The target is a DUF3077 domain-containing protein from Pseudomonas.

Target sequence: MNAHVKLNAAIATTTETCAFLMLPGGGHLLETKDACEMKTSLEVASSLAEGVRLFAQRLADDINDGGFVHLDEMKALSFCAEAAAAITTSVSRSIPEPDNAAD

Starting antibody Fv: VH: QVQLVESGGGVVQPGRSLRLSCAASGFTFSSYGMHWVRQAPGKGLEWVAVMSGSGDRTDYVDSVKGRFTISRDNSKNTLYLQMNRLRAEDTAVYYCARYAFIIIPGLGSVSYFSTVVWGQGTTVTVSS VL: DIQMTQSPSSLSASVGDRVTITCRASQGIDNFLGWYQQKPGKAPKRLIYAASSLDSGVPSRFSGSGSGTEFTLTISSVQPEDFVTYYCLQDVSHPYTFGGGTKVEIK

Every structure and binding effect here is computed, not measured.

## Trial 1

We begin with heavy A100S in CDR-H3, numbering sequentially along each chain. The starting design has no reliable pose, so we cannot say what the alanine touches. A100S versus the start: predicted to be about equivalent. The added hydroxyl leaves the pose unsettled, and the starting design remains the current lead.

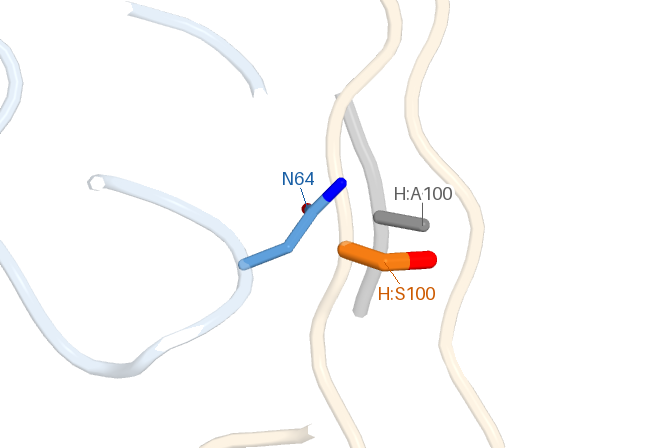
Heavy A100S near target N64, with the old side chain gray, the new one orange and the target blue. Dashes in these pictures mark polar contacts in a single prediction; the discussion ignores those that don't recur across predictions.

## Trial 2

Light D91I replaces a CDR-L3 aspartate whose contacts are likewise unknown. Taken on its own, D91I appears to favor predicted binding, and we carry it forward. A pose emerges, with the isoleucine just grazing target V69. So light a touch suggests that removing a charge beside a hydrophobic residue matters more than new packing.

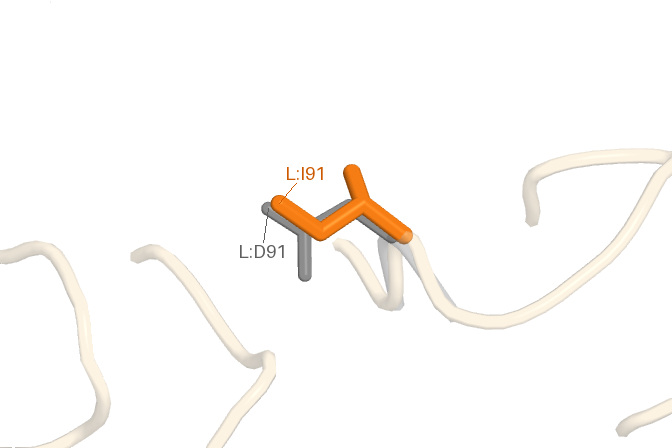
Light D91I, with no target residue close enough to draw.

## Trial 3

Light F32I changes a CDR-L1 ring that rests against target V69, L71 and M74. The variant's modelled interaction loses strength against the current lead. Isoleucine reaches only V69, and light H94 loses its hydrogen bond to the target G66 backbone. The smaller side chain probably cannot span this hydrophobic patch.

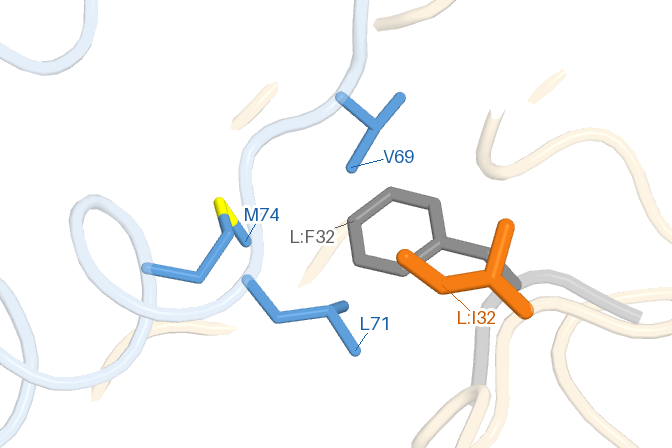
Light F32I with target V69, L71 and M74.

## Trial 4

Next is light V92F/H94M. The valine shares a backbone hydrogen bond with target V69 and contacts L71; the histidine bonds to the target G66 backbone and lies against F68. This pair versus the current lead: predicted to be far weaker. No dependable pose remains. Crowding at 92 or lost histidine contacts could be responsible, but we cannot separate them.

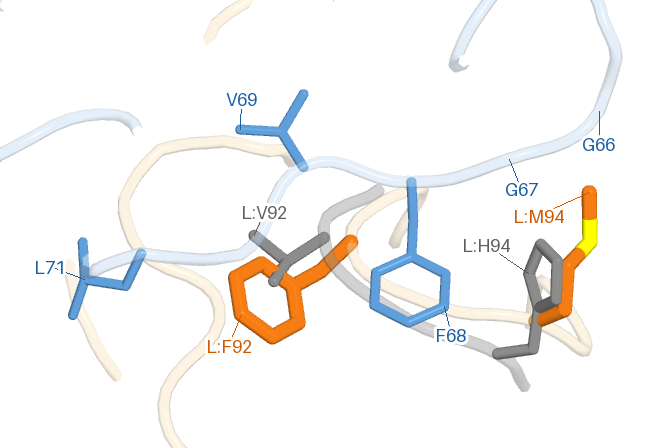
Light V92F/H94M with target G66, F68, V69 and L71.

## Trial 5

Heavy G33L comes with light S93T. The glycine hydrogen-bonds to target N64, backbone to backbone, and the serine touches target F68. Taken together, these changes appear to strongly disfavor predicted binding. The antibody can no longer be placed reliably. Where backbones approach so closely, leucine may have no room, though the threonine could contribute.

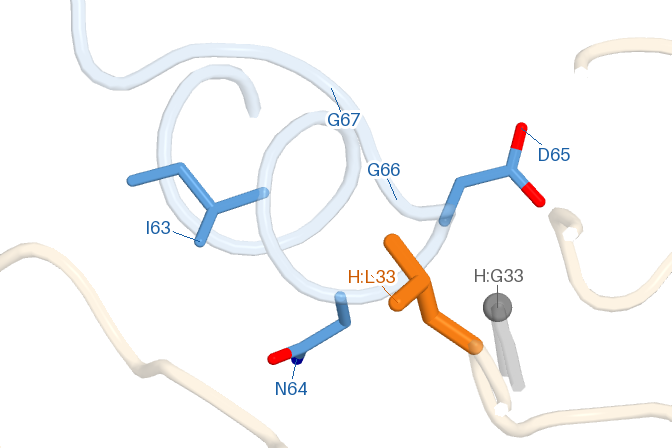
Heavy G33L laid onto the earlier design's pose, with target I63 through G67.

## Trial 6

In light G28M/S93D, the glycine starts out brushing target L71, and the serine sits against target F68. The variant's computed interaction roughly keeps the strength of the current lead, so neither change stays. Methionine packs against L71 and aspartate retains F68, while light H94 loses its bond to target G66. Gain and loss may cancel, or both may be minor.

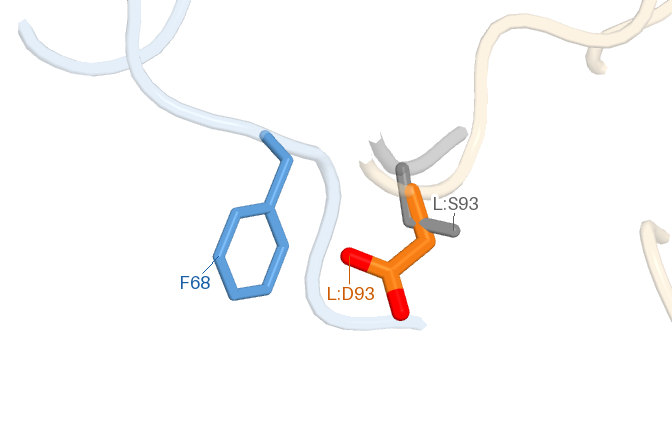
Light S93D with target F68.

## Trial 7

Heavy Y32L/S52D alters a tyrosine lying against target N64 and a serine against target D65. The pair versus the current lead: weaker in prediction. The pose becomes uncertain. Losing the ring and placing one acid beside another are both plausible costs, and this trial isolates neither.

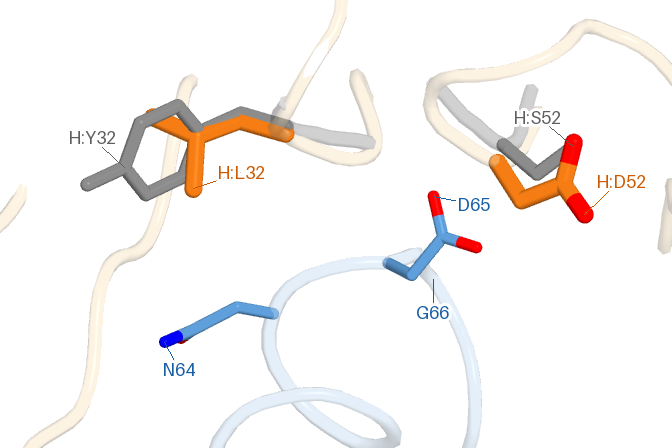
Heavy Y32L/S52D with target N64, D65 and G66.

## Trial 8

Now consider heavy G33Y with light F32L. The glycine makes the backbone bond to target N64, and the phenylalanine covers target V69, L71 and M74. As a pair, they appear to disfavor modelled binding sharply. No credible pose survives. A tyrosine may crowd the target loop while leucine covers less of the hydrophobic patch.

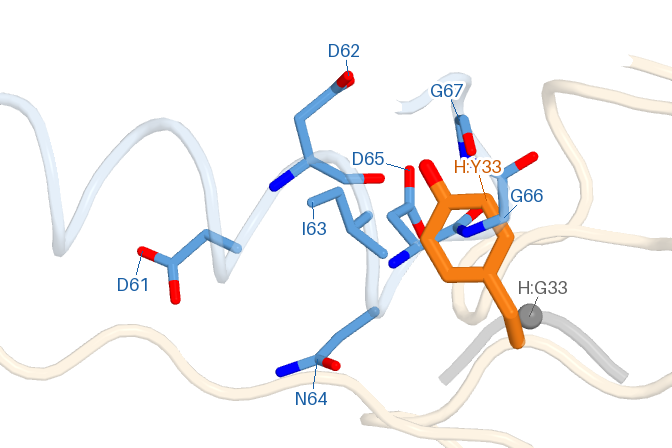
Heavy G33Y laid onto the earlier design's pose, with target D61 through G67.

## Trial 9

Heavy Y99F/L107F changes CDR-H3 residues that only skim target N64 and A85, respectively. The variant's predicted interaction gains strength over the current lead, and both changes stay. Heavy F99 still hardly meets N64, but F107 settles against target A85 and T88. A larger ring reaching this helix is a likely explanation, although removing the hydroxyl at 99 may also help.

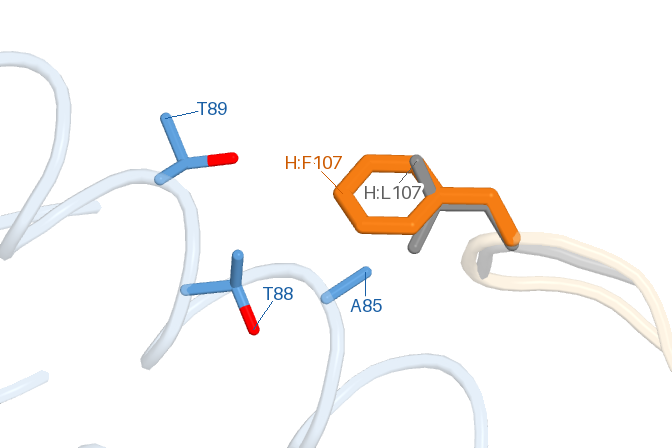
Heavy L107F with target A85, T88 and T89.

## Trial 10

With heavy S52T/P105G/S109R, we change a serine against target D65, a proline against target V52 and a serine grazing target A81. This set versus the current lead: computed to be much weaker.

Threonine keeps D65, while glycine and arginine scarcely reach V52 and A81. Heavy G53 and G108 gain backbone bonds to target D65 and A81, but heavy R57 loses its salt bridges to target D62 and D65. That loss, perhaps with a floppier CDR-H3, seems to outweigh the gains.

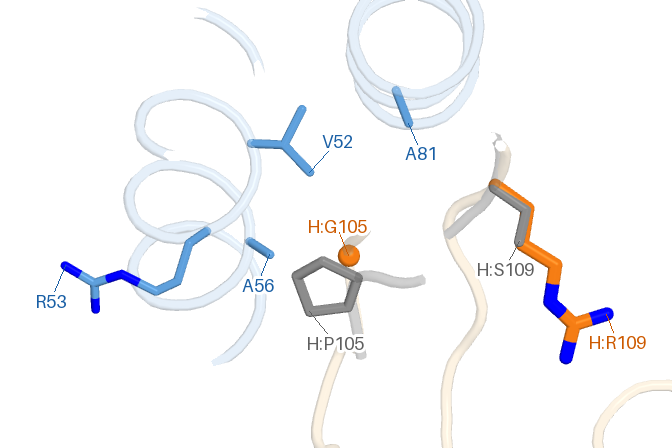
Heavy P105G/S109R with target V52, R53, A56 and A81.

## Trial 11

Heavy F99L replaces a ring with only a glancing contact to target N64. Taken on its own, F99L appears to greatly disfavor predicted binding. The pose is no longer trustworthy, which that faint contact does not explain. Since tyrosine and phenylalanine both allow a pose, an aromatic ring here may support the shape of CDR-H3.

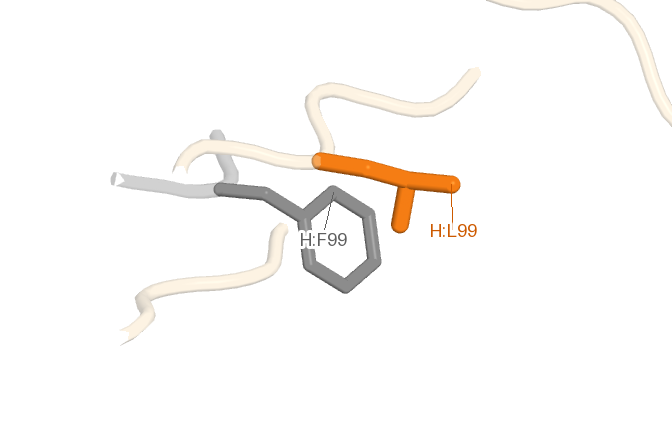
Heavy F99L, with no target residue near enough to show.

## Trial 12

Heavy A100E/I102T comes with light Y96F. The alanine brushes target N64, the isoleucine has no lasting contact, and the tyrosine brushes target G67. The variant's modelled interaction gains strength over the current lead, so we keep all three.

Heavy E100 and T102 engage no more than their predecessors, but light F96 now lies against target F68. Heavy V50 and F101 gain packing with target G66 and V69, and heavy R57 bonds to the target D65 backbone. Light V92 gives up its backbone bond to V69, and light S93 its contact with F68. The less polar ring may help reseat this target loop, but no single change can take credit.

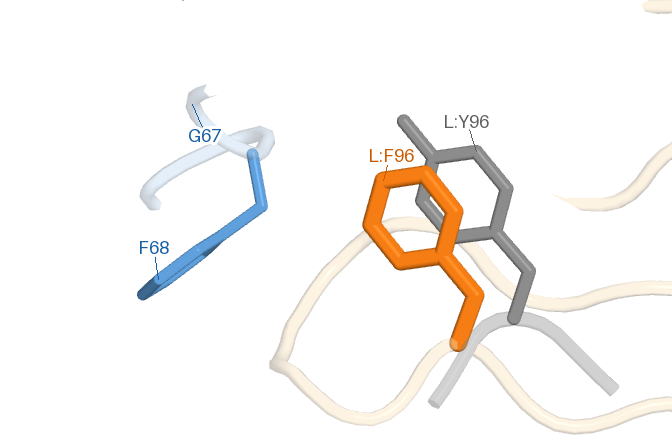
Light Y96F with target G67 and F68.

## Trial 13

Heavy G33S adds a small side chain where glycine bonds to the target N64 backbone. G33S versus the current lead: predicted to be weaker.

That bond survives, and the backbone bond to target V69 shifts from light I91 to light V92. However, heavy V50 loses target G66, and heavy R57 loses its salt bridge to target D65. Even serine seems to disturb the fit, consistent with the leucine and tyrosine variants.

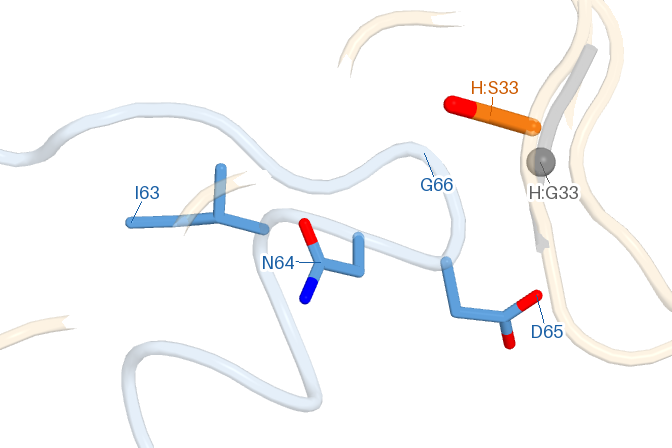
Heavy G33S with target I63 through G66.

## Trial 14

In heavy S52D/I103V/P105L, the serine contacts target D65, the isoleucine spans target A56, L59, A60 and M74, and the proline meets target V52. Taken together, the changes appear about neutral for predicted binding, and the current lead stands.

Aspartate sits against D65, like charge beside like, and heavy R57 loses its bond to that residue's backbone. Valine keeps only A56, whereas leucine covers target V52, R53 and A56. Its wider reach may offset the losses.

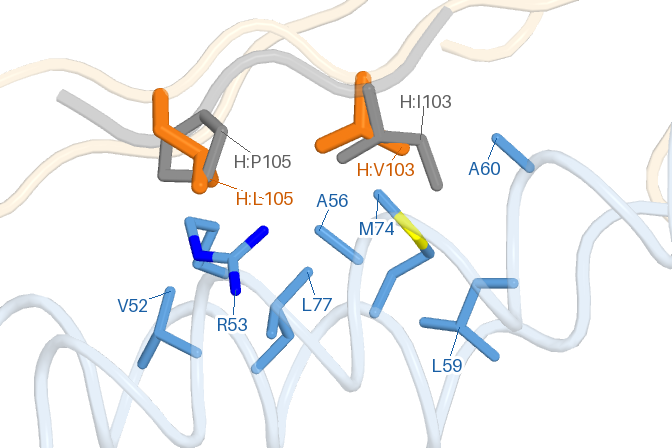
Heavy I103V/P105L with target residues including V52, R53, A56, L59, A60 and M74.

## Trial 15

Heavy T102K/F107E joins light V92L. The threonine has no stable partner, the phenylalanine rests on target A85 and T88, and the valine on target V69 and L71. The variant's computed interaction loses a great deal of strength against the current lead.

Lysine grazes target A60, and glutamate makes no lasting contact. Leucine keeps the valine's packing and gains a backbone bond to V69, but light I91 and heavy F101 lose their hold on that residue. A charge probably suits the A85 surface poorly, though any of these changes could contribute.

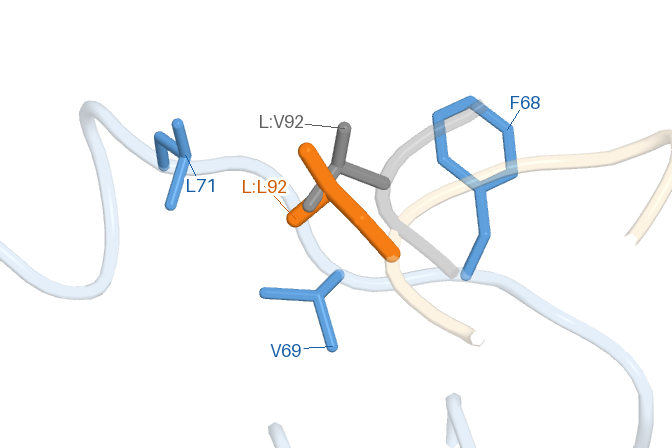
Light V92L with target F68, V69 and L71.

## Trial 16

Light F32L now comes alone, replacing the ring over target V69, L71 and M74. On its own, it appears to disfavor modelled binding. Leucine keeps only V69, just as isoleucine did. Light S93 gains target F68, while light V92 loses V69. Hydrophobicity alone seems insufficient here without the breadth of a ring.

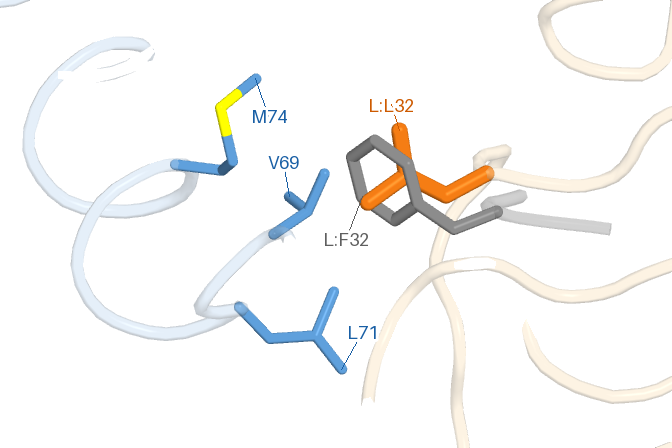
Light F32L with target V69, L71 and M74.

## Trial 17

Heavy F107V accompanies light F32S/I91Y. Heavy F107 contacts target A85 and T88, light F32 covers target V69, L71 and M74, and light I91 holds V69 through packing and a backbone bond. This set versus the current lead: weaker in prediction.

Valine only skims A85, serine has no steady partner, and tyrosine hardly meets V69. The heavy chain gains contacts with target I63, D65 and F68 while losing others with N64, D65 and G66. That reshuffling apparently cannot replace the lost hydrophobic packing.

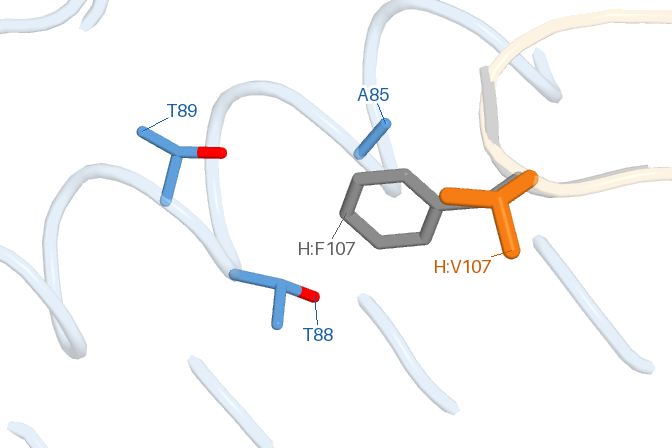
Heavy F107V with target A85, T88 and T89.

## Trial 18

Heavy R57E/G108L comes with light V92L. The arginine forms salt bridges with target D62 and D65 and bonds to the D65 backbone. The glycine skims target A81, E82 and A85, and the valine contacts target V69 and L71. Together, the changes appear to strongly disfavor predicted binding. No reliable pose remains. Reversing the charge beside two aspartates is the likeliest cause, though it is not isolated.

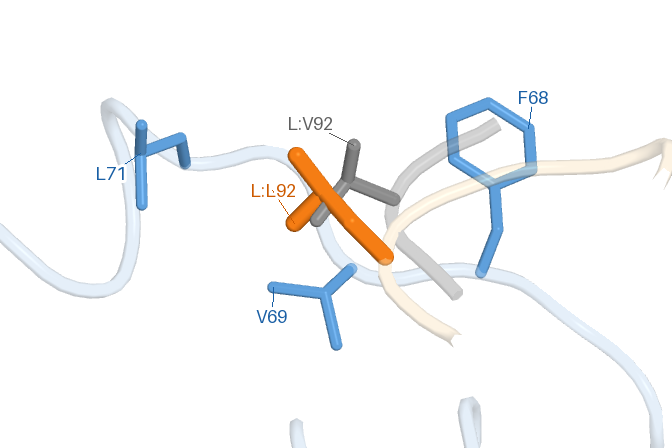
Light V92L with target F68, V69 and L71.

## What the predictions favor

The best design comes from trial 12 and carries heavy Y99F/A100E/I102T/L107F with light D91I/Y96F. It is predicted to bind far better than the start, and we can have moderate confidence in its modelled interface.

Its sequence: VH: QVQLVESGGGVVQPGRSLRLSCAASGFTFSSYGMHWVRQAPGKGLEWVAVMSGSGDRTDYVDSVKGRFTISRDNSKNTLYLQMNRLRAEDTAVYYCARFEFTIIPGFGSVSYFSTVVWGQGTTVTVSS VL: DIQMTQSPSSLSASVGDRVTITCRASQGIDNFLGWYQQKPGKAPKRLIYAASSLDSGVPSRFSGSGSGTEFTLTISSVQPEDFVTYYCLQIVSHPFTFGGGTKVEIK

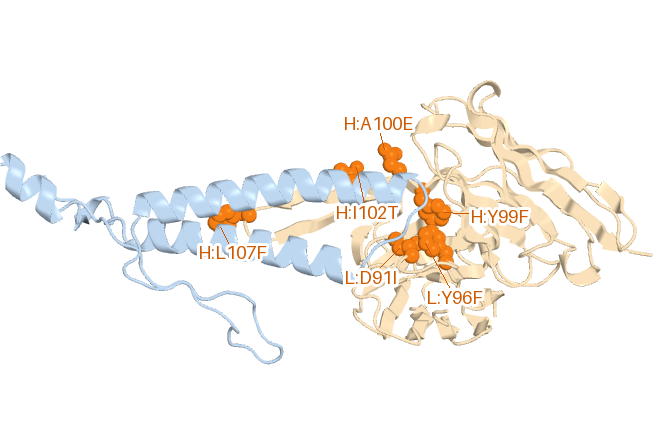
The whole final complex, with the target pale blue, the binder pale orange and side chains that differ from the start as orange spheres.

So what does this target want? Around target D62 through G66, the predictions favor positive charge and a close fit: arginine at heavy 57 for the aspartates, and glycine at heavy 33 for the backbone approach to N64.

Over target F68, V69, L71 and M74, they favor hydrophobic cover, with phenylalanine at light 32 and isoleucine rather than aspartate at light 91. Light V92, H94 and F96 complete that surface, though none is tested alone.

Along the target helices, heavy F101, I103, P105, F107 and V110 supply nonpolar packing, with a ring at 107 reaching farther than the alternatives tried. Heavy 99 appears to need an aromatic side chain despite hardly touching the target.

The predictions argue against any side chain at heavy 33 and against aliphatic replacements at light 32 or heavy 99. More tentatively, because those changes come in combinations, they also argue against acids at heavy 57 and 107.